# Designing a nanobody against a NifU domain protein

The target is the NIF system FeS cluster assembly NifU N-terminal domain-containing protein from unclassified Desulfobacteraceae.

Target sequence: MCLADGYGRVTGSCGDTVEIFLRFEKGKVKQASFQTDGCGSSTVCGSFAAELALGRTPDELTDITGETILEILGGLPEEDRHCAFLAADALQESLHNFMTRGKGKHQNSQL

Starting nanobody, numbered sequentially: EVQLVESGGGVVQPGGSLRLSCVASRIDFSRTIMAWYRQTPGNQRDWLATISVSGITIYADSVKGRFTVSRDNAKNTVYLQMNSLRPEDTALYYCRDFNNGYWGQGTLVTVSS

In silico complex, binder last:
Amino acid sequence: MCLADGYGRVTGSCGDTVEIFLRFEKGKVKQASFQTDGCGSSTVCGSFAAELALGRTPDELTDITGETILEILGGLPEEDRHCAFLAADALQESLHNFMTRGKGKHQNSQL
Amino acid sequence: EVQLVESGGGVVQPGGSLRLSCVASRIDFSRTIMAWYRQTPGNQRDWLATISVSGITIYADSVKGRFTVSRDNAKNTVYLQMNSLRPEDTALYYCRDFNNGYWGQGTLVTVSS
């Protein structure tokens, strides 16, 4: 059984991958979770990206960027800043996946 | 409407302690990332600490080891325990709701002998 309405996976140039899973209820994010194979910075950034998504509509989710995550964390060392952008990108991909799964998959089955 | 109300500010001697509270209403507090900031006149607000929904805490280097952020979801309250206070900690202290972008009105802390 599918447990997520939206799914995003992004792998950065560092080799770290972040995955974000969203479930929507009544037009808002009801549940959000993440996975990563990266270091502690990737784990922290993924966790905050998922938590920021809670309770937001799809339109509100578009406002969550790597800069948003950096602000929450008070900045990161230069070598770790990409983790914030990676997590935000995974979140945006999860949103995009949600938006396109409702449109393309159903319409293709009615040819 | 959302309301964030800070309290616990006051005048304290150097080396002293103070505990700030921020009570939130009309938000889903248990699913909200909360943070503390401070501001001196003529300057931008400085980030101090963040506490996640799951209880992960992150601190600015300037307060690490002296300040502790905590939350009580049953009371819709986030706390800032401030120990070993210094005159440079004198500021207006704000809590922030990161998920919704709201700020409190602030509570003043003055550290002077």

All structures are computed, and changes in binding reflect how a prediction model scores each interface, not measurements.

## 1. Thr50→Asn + Ile56→Arg

Problem: In the binder's CDR2, Thr50 contacts target Phe48 and hydrogen-bonds to target Ile72's backbone, while Ile56 grazes target Ser47 and Phe48. What do more polar replacements do?

Solution: They are predicted to be deleterious, and no reliable pose emerges. Polarity may suit Phe48 poorly, though neither substitution is tested alone.

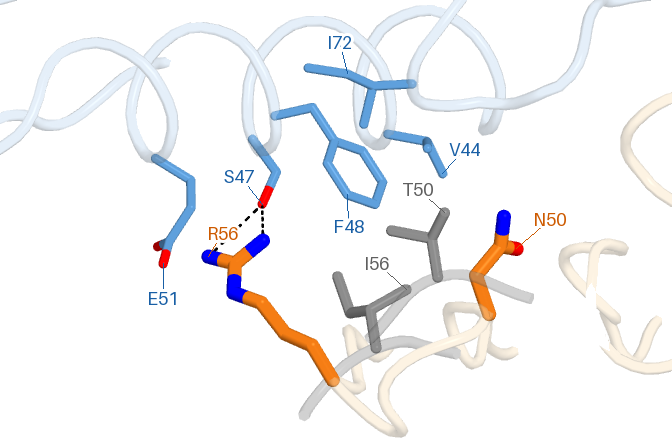
Thr50→Asn + Ile56→Arg near target Ser47, Phe48 and Ile72, with old side chains gray, new ones orange and target residues blue. Here and below, any dashes link polar atoms that lie close in one sampled model; a bond that most other predictions lack is treated as absent in the text.

## 2. Ile33→Val

Problem: Ile33 in CDR1 nestles against target Phe48, Glu51, Leu52 and Ile72. How does a smaller side chain fare?

Solution: The result is a predicted loss, with the binder's placement uncertain. Valine probably fills this space less completely.

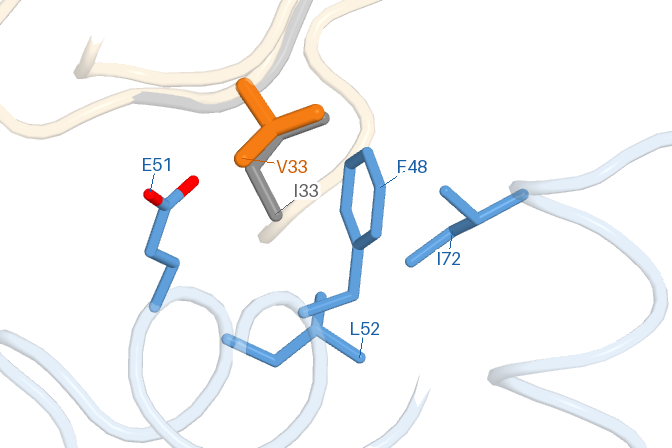
Ile33→Val, overlaid on the earlier pose, with target Phe48, Glu51, Leu52 and Ile72.

## 3. Phe98→Trp

Problem: Phe98 in CDR3 rests against target Glu71 and Ile72. What follows from enlarging its ring?

Solution: This is expected to hurt. The mutant cannot be confidently positioned, perhaps because tryptophan crowds the target helix.

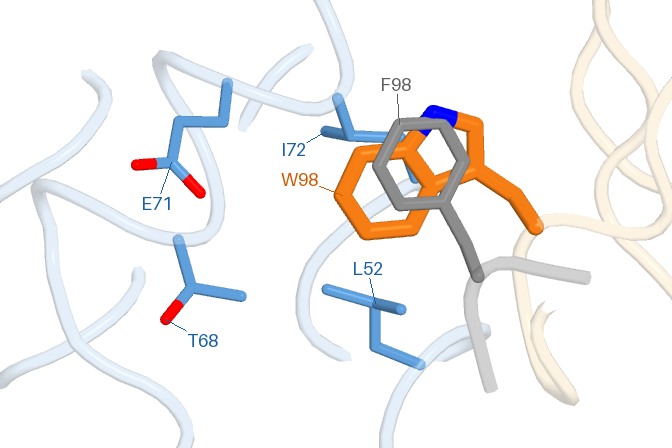
Phe98→Trp beside target Leu52, Thr68, Glu71 and Ile72.

## 4. Ser52→Tyr + Ser54→Gln

Problem: In CDR2, Ser52 touches target Phe48, and Ser54 hydrogen-bonds to target Glu51 through both backbone and side chain. What if both serines grow?

Solution: The pair is inferior by the score and lacks a dependable pose. Either larger residue might hold the loop away from the target.

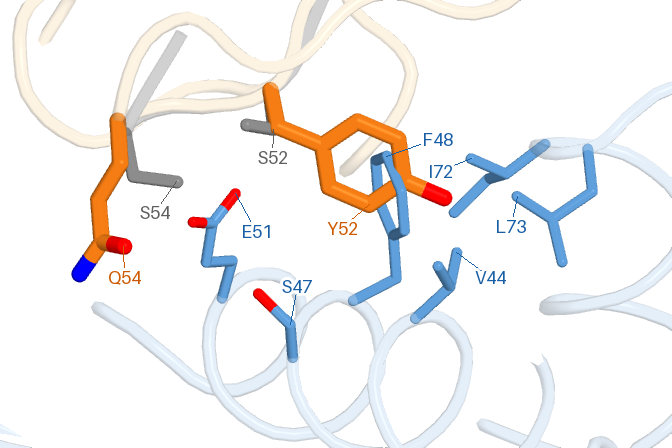
Ser52→Tyr + Ser54→Gln, overlaid on the earlier pose, near target Phe48 and Glu51.

## 5. Ser54→Gly

Problem: What happens when binder Ser54, hydrogen-bonded to target Glu51, gives up its side chain?

Solution: A loss is predicted, and the complex becomes uncertain. Glycine has no hydroxyl to offer the carboxylate and may also loosen the loop.

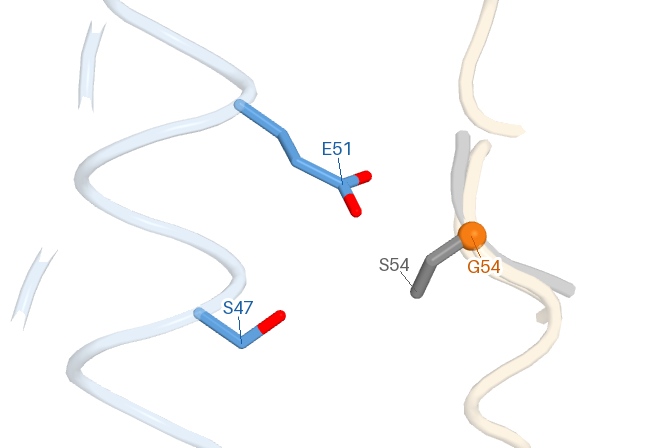
Ser54→Gly with target Ser47 and Glu51.

## 6. Asn99→Thr

Problem: Asn99 in CDR3 hydrogen-bonds to target Glu51's backbone and, through its own backbone, to target Arg56. How does threonine compare?

Solution: It is predicted to be deleterious. No trustworthy pose results, but threonine may be too short to reach the target backbone.

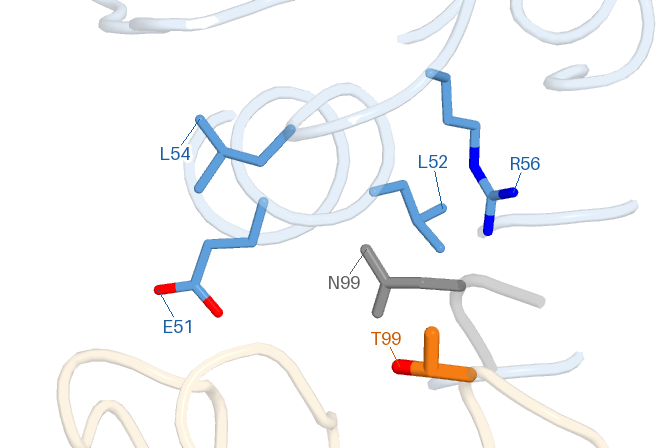
Asn99→Thr near target Glu51 and Arg56.

## 7. Ser52→Val

Problem: Binder Ser52 lies against the aromatic target Phe48. Does a hydrophobic replacement suit it?

Solution: Valine is expected to hurt, and it leaves the binding mode unresolved. Its branched shape may fit this spot poorly.

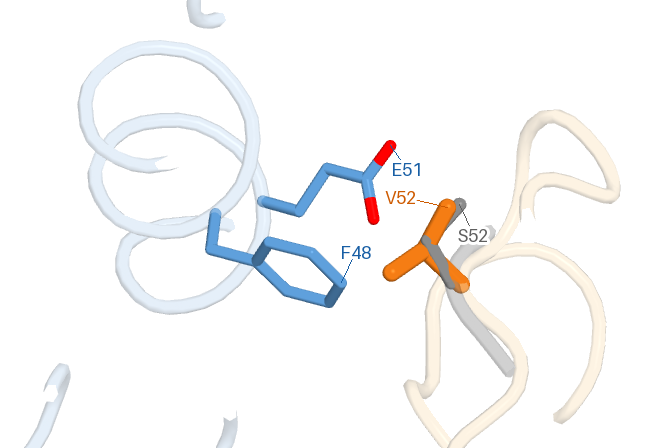
Ser52→Val, overlaid on the earlier pose, with target Phe48 and Glu51.

## 8. Val53→Ile

Problem: Val53 in CDR2 leans on target Glu51 and bonds to it through its own backbone. What does an extra carbon do?

Solution: It brings a predicted gain, and this mutant replaces the starting design as the running best. Ile53 makes the same contacts, so they do not explain the improvement.

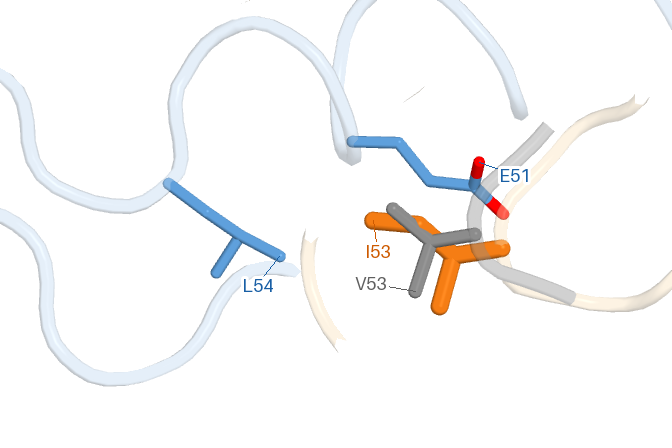
Val53→Ile beside target Glu51 and Leu54.

## 9. Arg31→Met + Ile53→His

Problem: Arg31 in CDR1 hydrogen-bonds to target Lys30's backbone and touches target Leu54, while binder Ile53 engages target Glu51. What comes of replacing both?

Solution: The mutant is inferior by the score. Met31 only brushes target Leu54 and Gly55, and His53 trades Glu51 for Leu54. Binder Ile56 gains contact with target Phe48, but binder Asn99 loses its bond to Glu51. The missing hydrogen bonds probably outweigh the new packing.

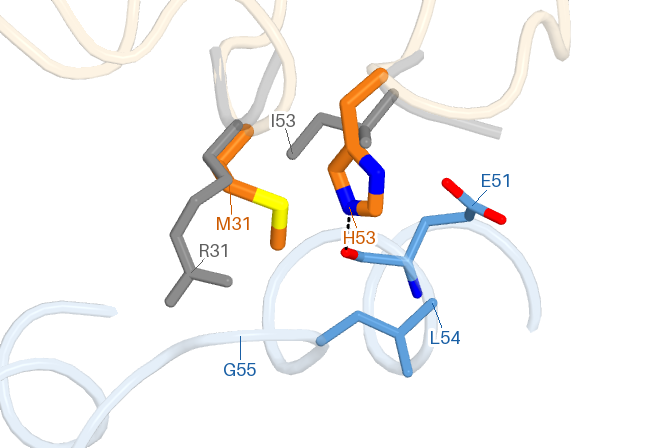
Arg31→Met + Ile53→His, with the old binder overlaid on the new pose, near target Glu51, Leu54 and Gly55.

## 10. Arg96→Gln

Problem: Arg96 in CDR3 forms a salt bridge with target Glu71. How does an uncharged amide fare?

Solution: The predicted loss is large, with no credible pose. Arginine's charge may matter, or its long side chain may support the loop; the salt bridge need not be the cause.

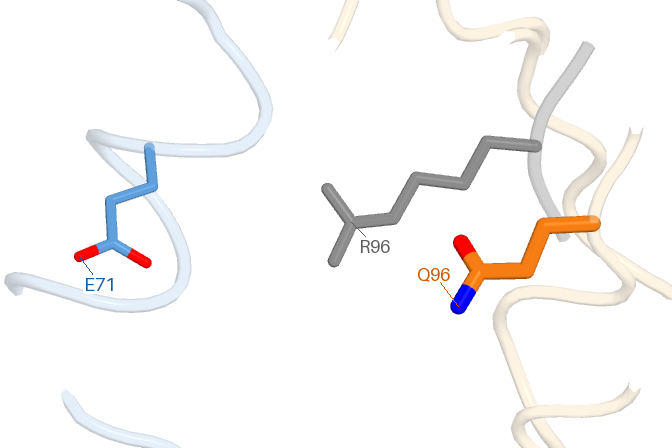
Arg96→Gln with target Glu71.

## 11. Arg31→Trp

Problem: Binder Arg31 reaches the target's Lys30 backbone and Leu54. What does an aromatic residue do here?

Solution: Tryptophan is predicted to be deleterious. It keeps the Leu54 contact but drops the hydrogen bond, the likely source of the loss.

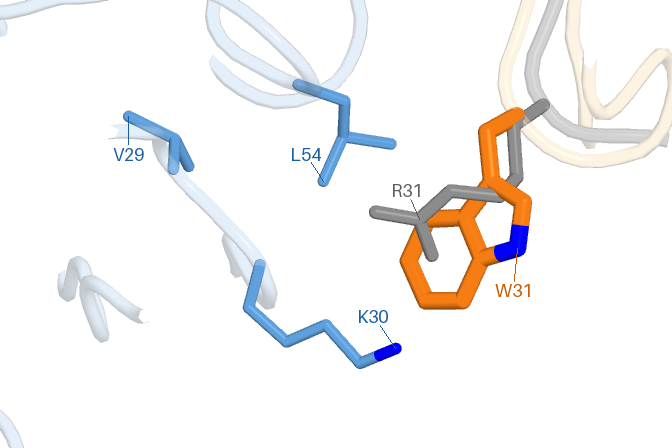
Arg31→Trp beside target Val29, Lys30 and Leu54.

## 12. Ser52→Lys + Ile53→Val

Problem: Binder Ser52 and Ile53 meet target Phe48 and Glu51, respectively. What if one becomes positive and the other returns to valine?

Solution: The pair is predicted to be neutral, so the running best stands. In a different pose, Lys52 contacts Phe48, hydrogen-bonds to target Ser47 and forms a salt bridge with Glu51, while Val53 has no consistent contact. Gains and losses may cancel.

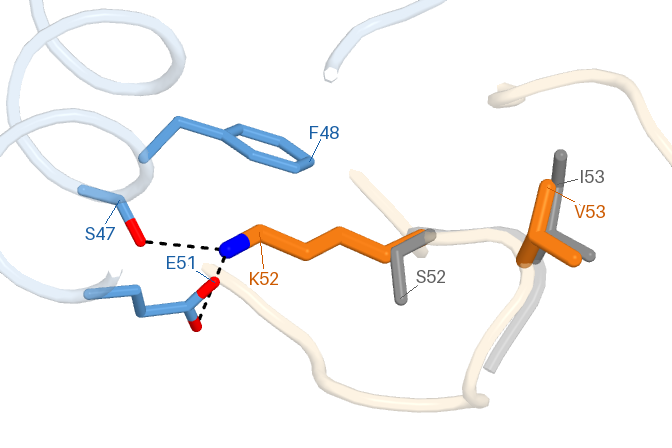
Ser52→Lys + Ile53→Val, with the old binder overlaid on the new pose, near target Ser47, Phe48 and Glu51.

## 13. Ile58→Val + Phe98→Val

Problem: Ile58 in CDR2 skims target Val44, Phe48 and Leu73, and binder Phe98 meets target Glu71 and Ile72. What happens when both shrink?

Solution: Together they are predicted to be beneficial, and both enter the running best. Val58 settles against Leu73 and Val98 against Ile72, although binder Arg96 loses its salt bridge. Smaller residues may seat the binder better, but neither can be credited alone.

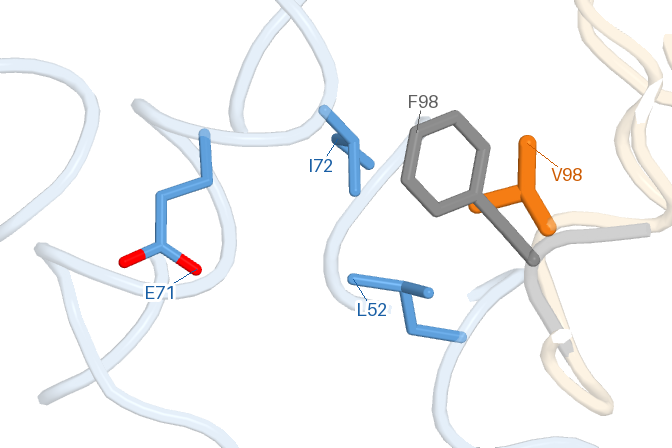
Phe98→Val with target Leu52, Glu71 and Ile72.

## 14. Ile33→Arg + Asn99→Tyr

Problem: Binder Ile33 now touches target Phe48, Glu51 and Leu52, and binder Asn99 bonds to Glu51's backbone. What do a positive charge and a ring bring?

Solution: They bring a large predicted loss and an unreliable pose. Arginine may bury charge among hydrophobic residues, and tyrosine may forfeit the amide's bond.

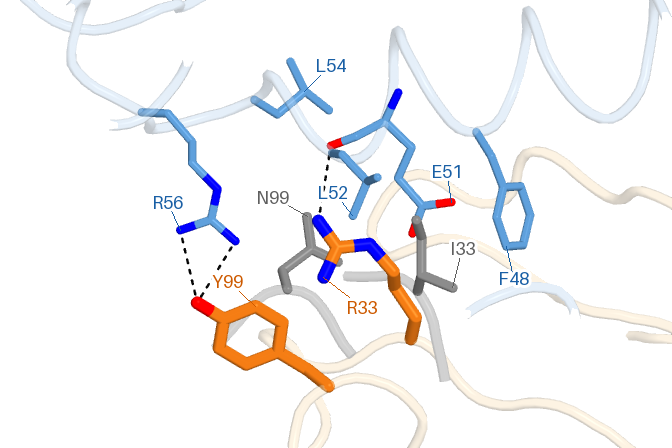
Ile33→Arg + Asn99→Tyr near target Phe48, Glu51, Leu52 and Arg56.

## 15. Ile33→Leu

Problem: How does an isomer of binder Ile33 perform against the same target Phe48, Glu51 and Leu52?

Solution: Leucine is far inferior by the score, and its complex is uncertain. Since valine also loses, this site seems to need isoleucine's shape as well as its hydrophobicity.

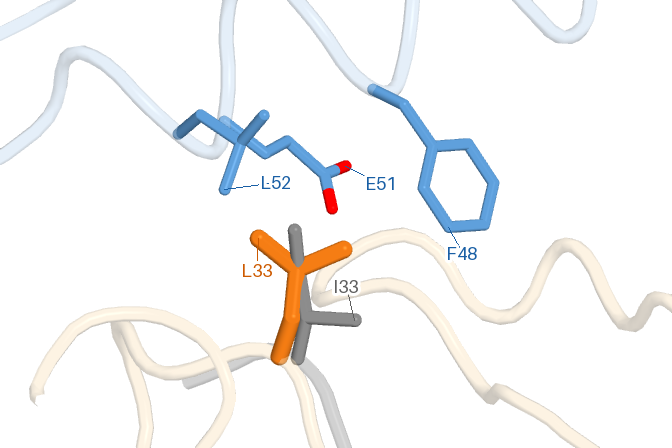
Ile33→Leu with target Phe48, Glu51 and Leu52.

## 16. Ile56→Trp

Problem: Binder Ile56 only lightly contacts target Thr43, Val44, Ser47 and Phe48. What does more bulk do?

Solution: It is expected to hurt considerably. Trp56 rests on Val44, a contact that does not explain the drop; the ring may be too large for the loop to sit well.

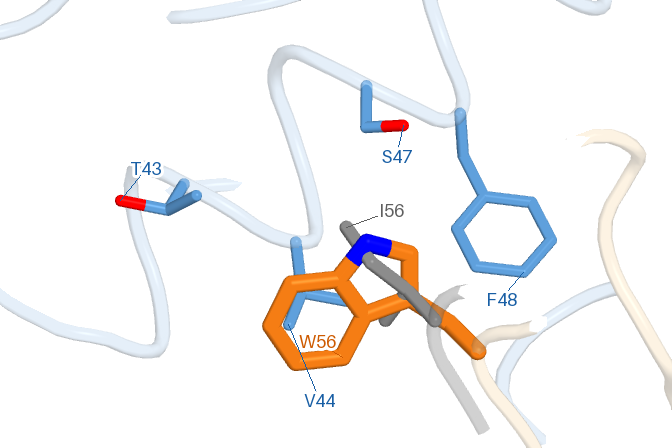
Ile56→Trp beside target Thr43, Val44, Ser47 and Phe48.

## 17. Thr50→Val

Problem: Binder Thr50 touches target Phe48 and hydrogen-bonds to target Ile72's backbone. What if a methyl replaces its hydroxyl?

Solution: The predicted gain is large, making this the running best. Val50 loses the bond but keeps Phe48, which binder Ile56 now also presses against. This patch probably prefers a nonpolar partner, consistent with the earlier loss involving asparagine.

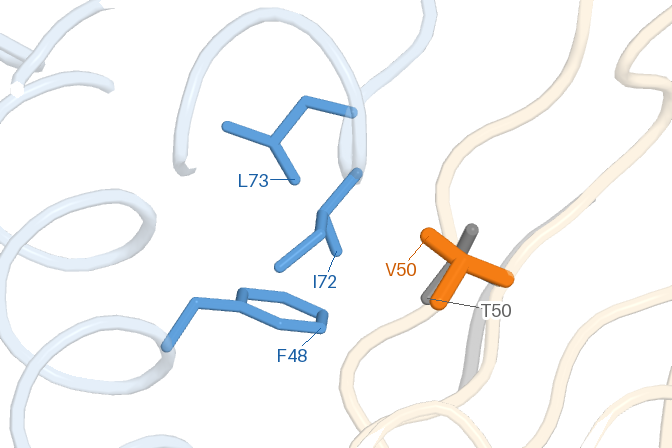
Thr50→Val with target Phe48, Ile72 and Leu73.

## 18. Ser52→Arg

Problem: Binder Ser52 still adjoins target Phe48. How does arginine fare as a lone substitution?

Solution: It is predicted to be strongly deleterious, with no convincing pose. Space here is probably limited, since lysine is accommodated only with a second substitution and a different pose.

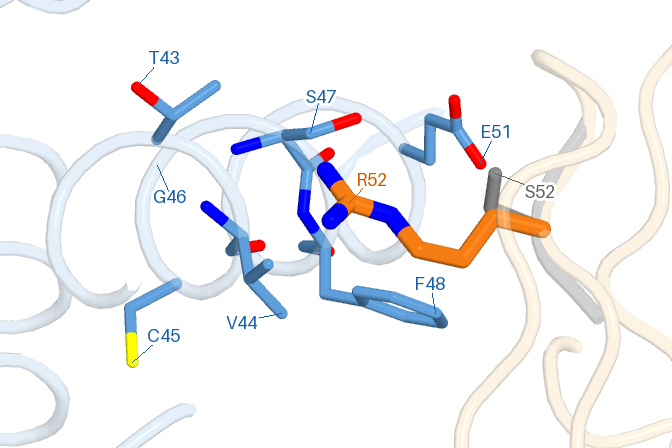
Ser52→Arg, overlaid on the earlier pose, near target Ser47, Phe48 and Glu51.

## What the target wants

The overall best is mutant 17, carrying Thr50→Val + Val53→Ile + Ile58→Val + Phe98→Val. It is far superior to the start by the score, and its interface is confidently predicted.

Final sequence: EVQLVESGGGVVQPGGSLRLSCVASRIDFSRTIMAWYRQTPGNQRDWLAVISISGITVYADSVKGRFTVSRDNAKNTVYLQMNSLRPEDTALYYCRDVNNGYWGQGTLVTVSS

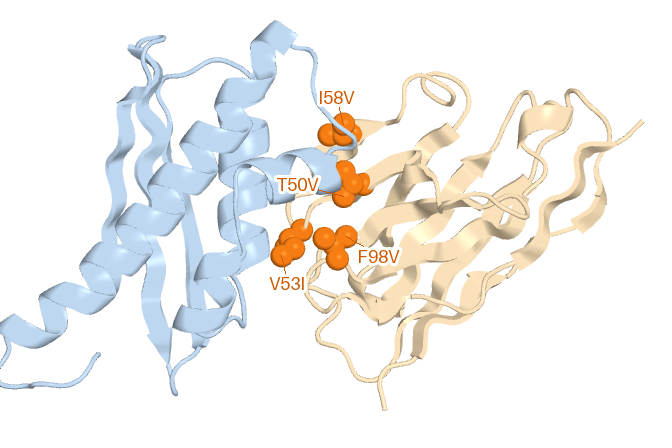
The final complex, with the target pale blue, the binder pale orange and substituted side chains as orange spheres.

The predictions favor closely fitting aliphatic residues over the target's hydrophobic helices. Binder Ile33, Val50 and Ile56 cover target Phe48, while binder Val58 and Val98, favored as a pair, meet target Leu73 and Ile72. Framework Trp47, never varied, contacts target Leu73 and Gly74 and bonds to Ile72's backbone.

They also favor hydrogen bonds to target Glu51 from binder Ser54, Asn99 and the Ile53 backbone, and to target Lys30's backbone from binder Arg31. Binder Arg96 is preferred over glutamine, although the final interface lacks its salt bridge.

On the binder, the predictions argue for keeping Ser52 small, and against reshaping Ile33, leaving position 50 polar or placing tryptophan at 31, 56 or 98.